The starting design is a 63-residue minibinder set against a CMP/dCMP-type deaminase domain-containing protein from Rhabditida.

Target: MTPSVDDKSLPPNHKELMAEAVAEACRGVECGDGGPFGAVIVDNKGNVVAKGHNMVLVTKDPTMHAEMTAIRNACKALGKFDLSGHTLYTSCYPCPMCMGASLWARFDAIYYGATAQQVRLDDIII

Starting design: MRALLVIDKDGKPYRENLENATEEDIKKIKELVEKYKDDPNVMWGFLFVDDDGDILETDANQF

Modelled complex:
Amino acid sequence: MTPSVDDKSLPPNHKELMAEAVAEACRGVECGDGGPFGAVIVDNKGNVVAKGHNMVLVTKDPTMHAEMTAIRNACKALGKFDLSGHTLYTSCYPCPMCMGASLWARFDAIYYGATAQQVRLDDIII
Amino acid sequence: MRALLVIDKDGKPYRENLENATEEDIKKIKELVEKYKDDPNVMWGFLFVDDDGDILETDANQF
């Protein structure tokens, strides 16, 4: 087996990118849009191309999770529906709906908050 | 420690954004969530972040 922990090492700004997802969650709670969940989408250079937070309460739409909001924002900003070459950072482990949407988006990787014990170097997938 | 909580009961949201949450604040939030954990008519979610900026714990039922 040749997969290396170094080859799957977190990008240098990994902690800052997760902090951006947390900051987005804070903004969503402060404005009353929804639950305390945030996400950011980054390109292959580590630049944030879109953010989203839970908007379930404000929209009355049970599908408007942070990941869904971020995906929609990224696709609109980029003018496309394929997010290959991009990575999702989300504060909470994606539910089945958001995981499915993330597969449709074709992210290179999905990272979720450290309080999920599934967040290990070996557990980083896609 | 940062603690975020949202509970929506009967269309009435309750929210907390504690920038300097104590262990007692976390305990109270968890007790409140446990009270509503199995009620399908209550939406709840929380996010706890430590002083180093790492997510300690997060969960939700419908968010």

The binder's Leu4 and Val6, on its first strand, cover the target's Pro36 and an adjacent helix. Two binder loop residues reach further: Ile55 to the target's Met18, Val22, Ser91 and Gly113, and Phe63 to its Gly34, Gly35, Phe37, Asn54, Val56 and Leu57. All structures and outcomes here are computed predictions, not measurements. The best design so far is called the parent sequence.

## Position 6

Problem: How does V6I fare against the parent sequence?

Solution: Worse, by prediction. The binder's Val6 rests on the target's Val29, Gly35 and Pro36, whereas isoleucine meets only Leu57. The extra carbon apparently does not fit.

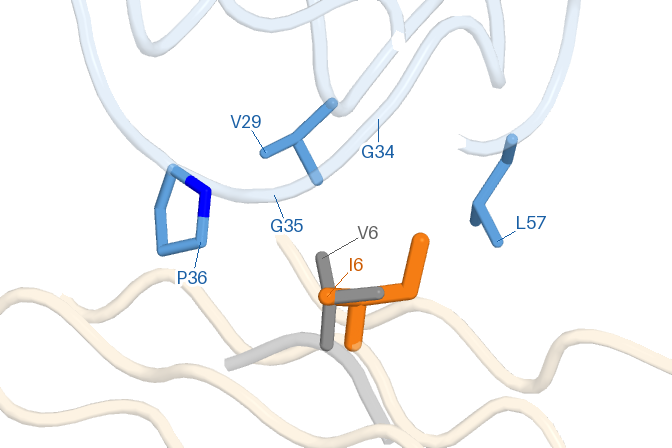
V6I by target Val29, Pro36 and Leu57, with the old side chain gray, the new orange and the target blue. These views use one predicted model apiece and draw its polar contacts as dashes; only those that persist from model to model count as bonds in the text.

## Positions 6 and 59

Problem: What is the effect of V6T/D59R on binding?

Solution: Neutral, in the model. Threonine, similar to valine in size, leaves the target's Val29 and Pro36 but hydrogen-bonds to its Gly34 backbone, perhaps an even trade. Binder residue 59 only grazes target Phe37 either way. Neither mutation is kept.

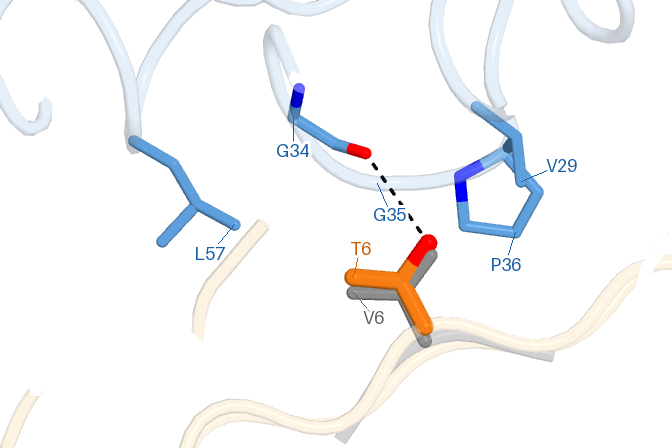
V6T by target Val29, Gly34 and Gly35.

## Position 56

Problem: Does L56N improve recognition of the target?

Solution: No, predicted recognition worsens sharply, and the mutant cannot be placed reliably. The binder's Leu56, on strand four, only brushes target Thr115, so contacts explain little.

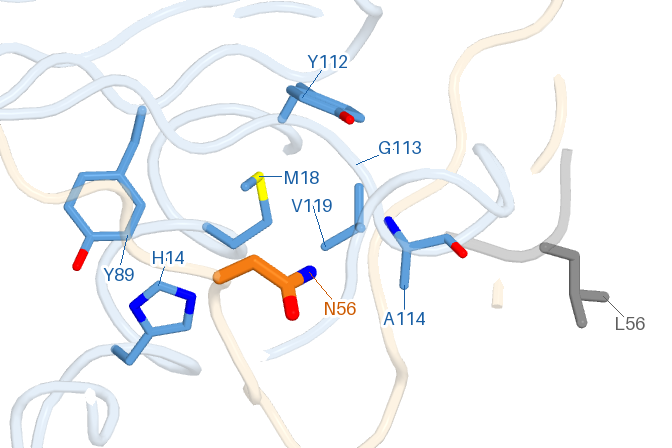
L56N overlaid on the parent's pose, near target Met18, Tyr112 and Ala114.

## Position 46

Problem: If we make F46R, do we lose affinity?

Solution: Yes, predicted affinity falls. On binder strand three, phenylalanine skims the target's Pro36 and Phe37, and arginine only Pro36. A charge may suit this nonpolar neighborhood poorly.

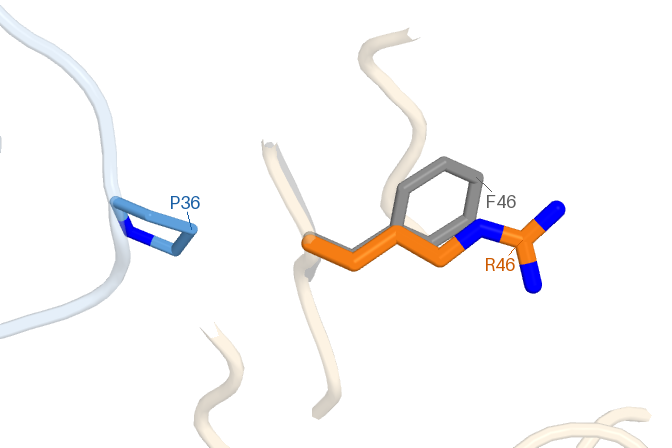
F46R beside target Pro36.

## Position 55

Problem: What is the impact of I55Q on binding strength?

Solution: Computed strength drops steeply, with no dependable pose. The binder's Ile55 lies against the target's Met18 and Val22, greasy partners that a polar amide probably serves badly.

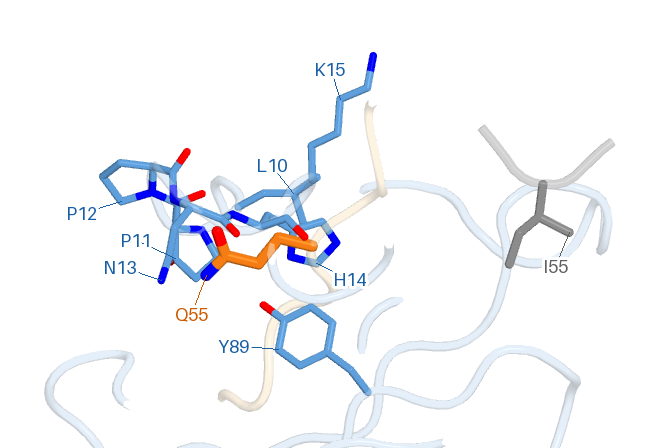
I55Q overlaid on the parent's pose, near target His14, Lys15 and Tyr89.

## Position 48

Problem: What does F48Q do to binding?

Solution: It severely impairs modeled binding and leaves the pose uncertain. The binder's Phe48, on strand three, has no lasting target contact, so it may instead support the fold.

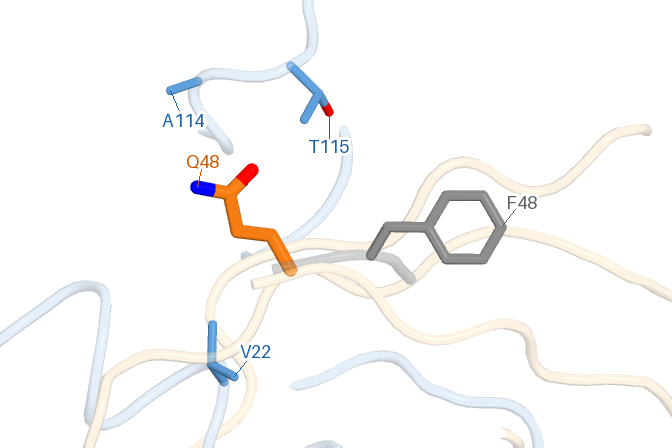
F48Q overlaid on the parent's pose, near target Val22, Ala114 and Thr115.

## Position 8

Problem: How does D8E compare with the parent sequence?

Solution: It is predicted to fare better and is carried forward. Both acids lie against the target's Leu57 from binder strand one. Glutamate's extra methylene may pack more comfortably, though no new contact appears.

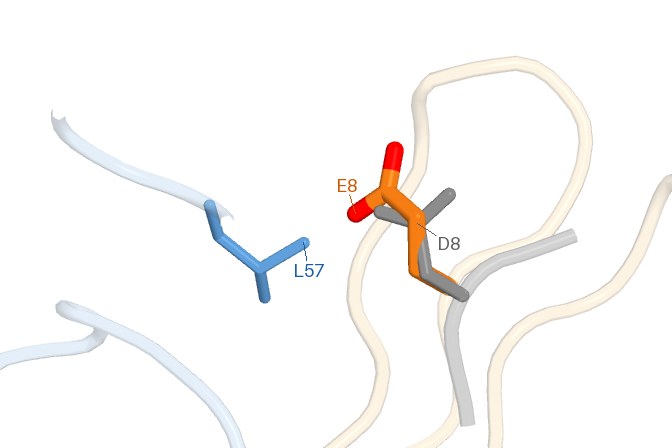
D8E beside target Leu57.

## Position 49

Problem: What is the effect of V49M on binding?

Solution: Negative, as computed. Both side chains reach target Val22 from binder strand three, but the binder's Asn17 stops packing against target Glu30. The longer methionine may nudge the sheet.

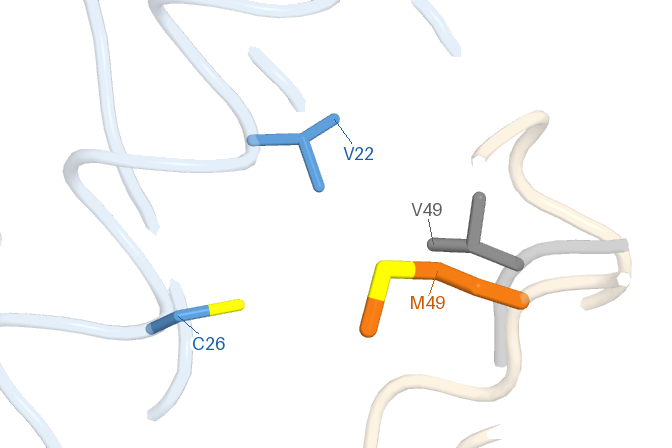
V49M by target Val22 and Cys26.

## Positions 15 and 63

Problem: Does R15F/F63Y confer improved recognition?

Solution: No, predicted recognition is far worse. On binder strand two, replacing Arg15 adds contact with target Leu57 but removes a hydrogen bond to the target's Val29 backbone. The binder's Tyr63 retains only target Phe37 from phenylalanine's broad footprint. Either mutation could be responsible.

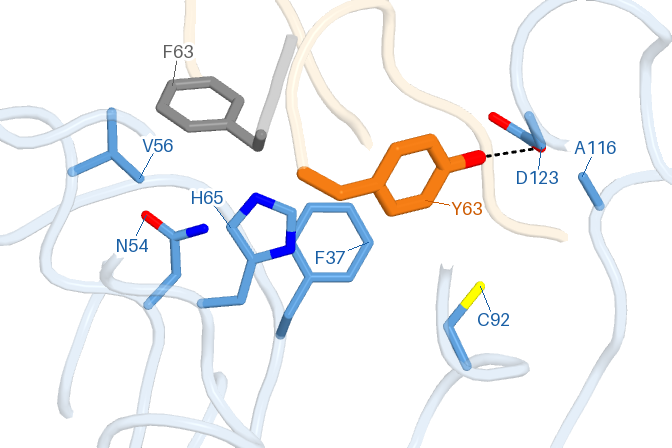
F63Y by target Phe37, Asn54, Val56 and His65.

## Position 46 again

Problem: Do we lose affinity with F46Y?

Solution: No, predicted affinity holds, and the parent sequence stays. Either ring just grazes the target's Pro36. Unlike arginine, tyrosine remains aromatic and uncharged, which may explain the tolerance.

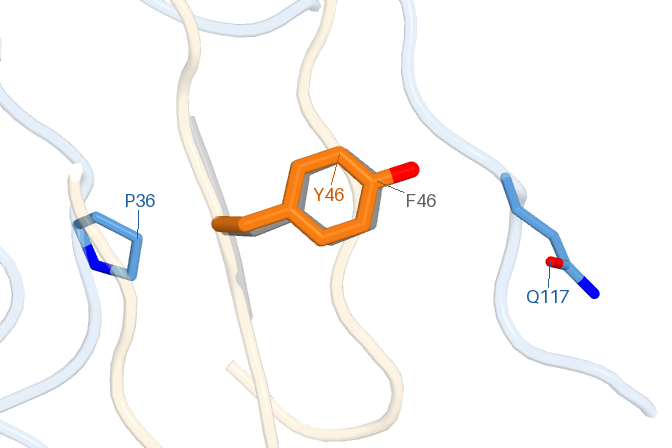
F46Y by target Pro36 and Gln117.

## Position 60

Problem: How does A60K affect binding strength?

Solution: Predicted strength increases, and the mutation is kept. On binder strand four, alanine touches the target's Phe37, while lysine's long chain also reaches Cys92. The binder's Arg2 gains a salt bridge to target Glu30, though its Arg15 loses the bond to target Val29. The added packing and charge pairing plausibly outweigh the losses.

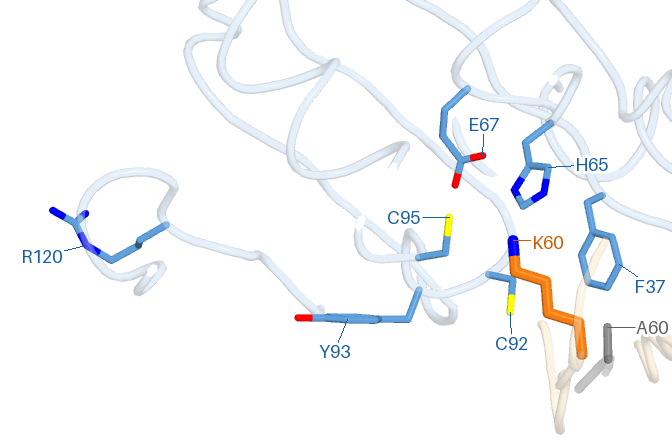
A60K by target Phe37, Cys92 and Tyr93.

## Position 55 again

Problem: What does I55T do to binding?

Solution: It impairs predicted binding. Threonine touches the target's Gly113 and Ala114 but gives up Met18, Val22 and Ser91, and the binder's Arg2 loses its salt bridge. Threonine seems too short and polar here.

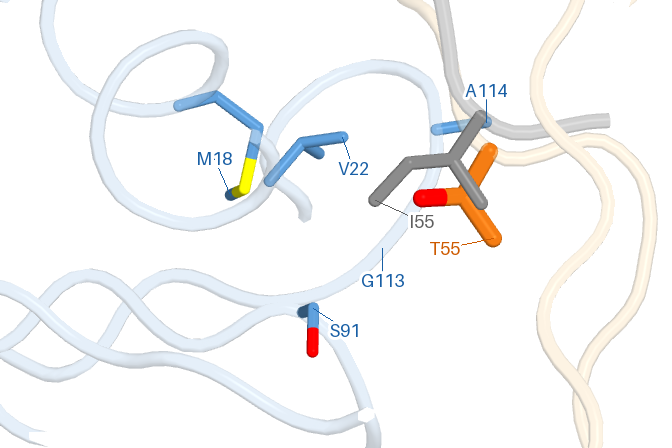
I55T by target Met18, Val22 and Gly113.

## Positions 13 and 46

Problem: How does P13V/F46Y fare against the parent sequence?

Solution: Better, by prediction, and both mutations are kept. On binder strand two, valine settles against target Leu57, which proline only brushed, and Arg15 now hydrogen-bonds to the target's Gly32 backbone. The binder's Tyr46 stays peripheral. F46Y was neutral earlier, which points toward P13V, but that mutation is never tested alone.

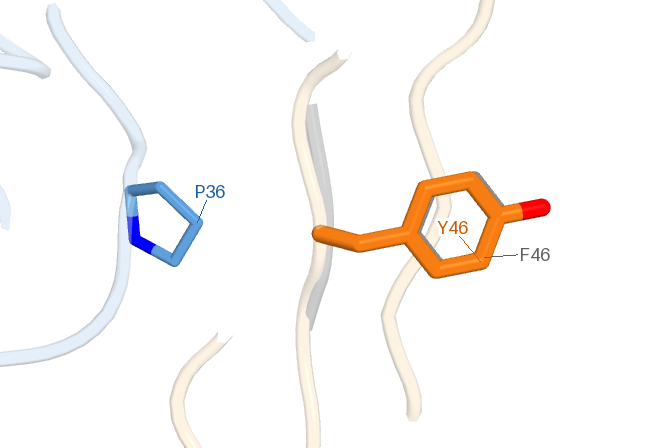
F46Y beside target Pro36.

## Position 54

Problem: What is the effect of D54N on binding?

Solution: Neutral, in the model, so aspartate stays. The binder's loop residue Asp54 forms a salt bridge with target Lys15, which asparagine hardly reaches. Water may compete with this pairing, making it worth little.

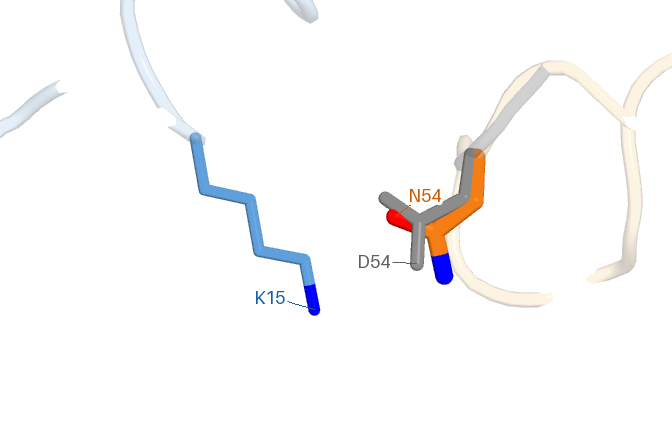
D54N beside target Lys15.

## Position 54 again

Problem: Does D54S improve recognition?

Solution: No, predicted recognition is about the same, and the parent sequence stands. Serine makes no persistent target contact, again suggesting that the bridge to target Lys15 is dispensable.

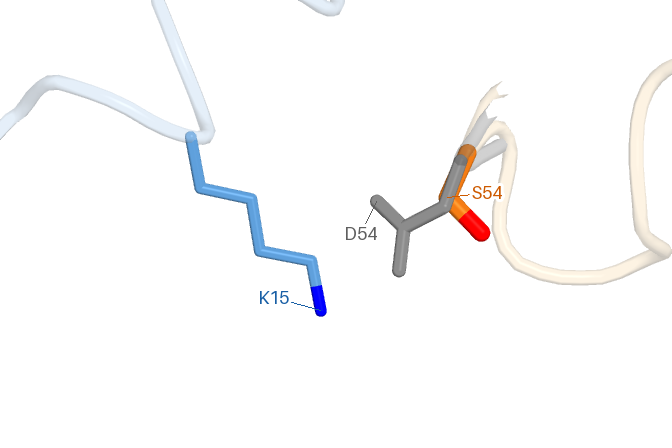
D54S beside target Lys15.

## Position 55 revisited

Problem: If we make I55W, do we lose affinity?

Solution: Yes, computed affinity falls. Tryptophan abandons isoleucine's patch and only skims target Ala114, and the binder's Arg2 loses its salt bridge. With glutamine and threonine also faring worse, the site appears to select for both size and nonpolar character.

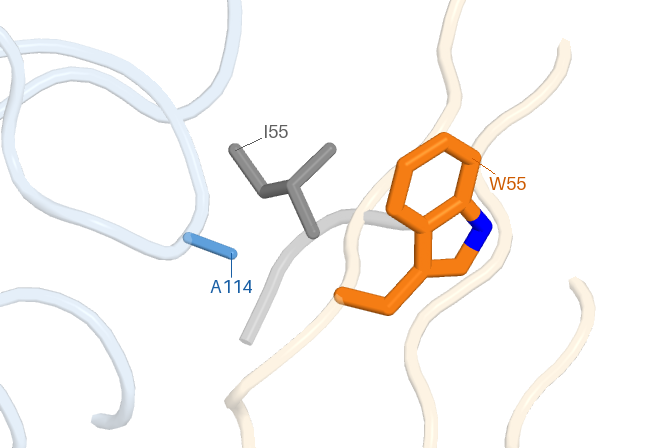
I55W near target Ala114, with the old binder overlaid on the new pose.

## Position 63

Problem: What is the impact of F63Y alone on binding strength?

Solution: Predicted strength decreases. The binder's Phe63 packs broadly and makes backbone hydrogen bonds to the target's Asn54 and His65, while tyrosine holds no stable contact. Its hydroxyl probably finds no room, which may also account for part of the R15F/F63Y loss.

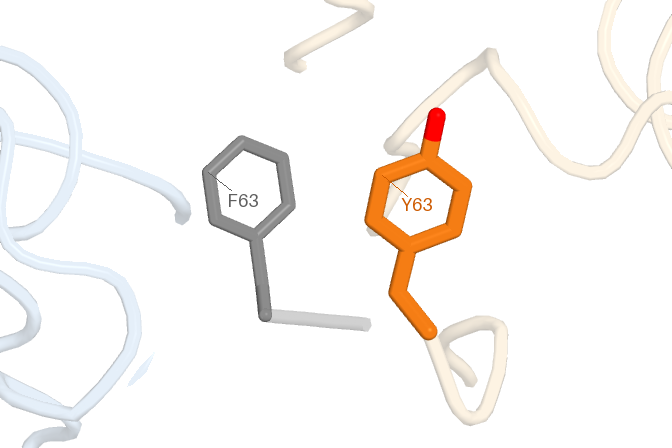
F63Y with the old binder overlaid on the new pose and no target residue close enough to draw.

## What the target asks for

The best design carries D8E/P13V/F46Y/A60K. It is predicted to bind far better than the start, with a confidently modeled interface.

Final design: MRALLVIEKDGKVYRENLENATEEDIKKIKELVEKYKDDPNVMWGYLFVDDDGDILETDKNQF

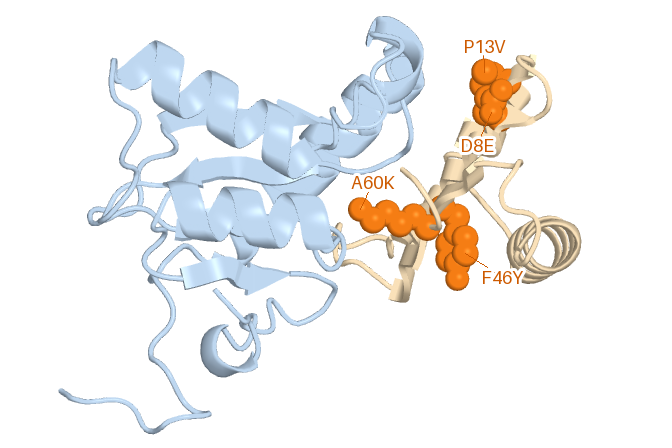
The final complex, target pale blue and binder pale orange, with changed side chains as orange spheres.

The predictions favor closely fitted nonpolar anchors on the binder: isoleucine at 55 against the target's Met18 and Val22, phenylalanine at 63 amid its Phe37, Val56 and Leu57, and a valine-sized residue at 6 over its Pro36. Around these, they favor binder Lys60 reaching target Cys92, and binder Glu8, probably with Val13, against target Leu57. Binder position 46 accepts phenylalanine or tyrosine, and 54 needs no charge.

They disfavor enlarging binder residues 6, 49, 55 or 63, placing arginine at 46, and putting polar residues at 48, 55 or 56. Positions 48 and 56 show that a side chain can matter even when it scarcely meets the target.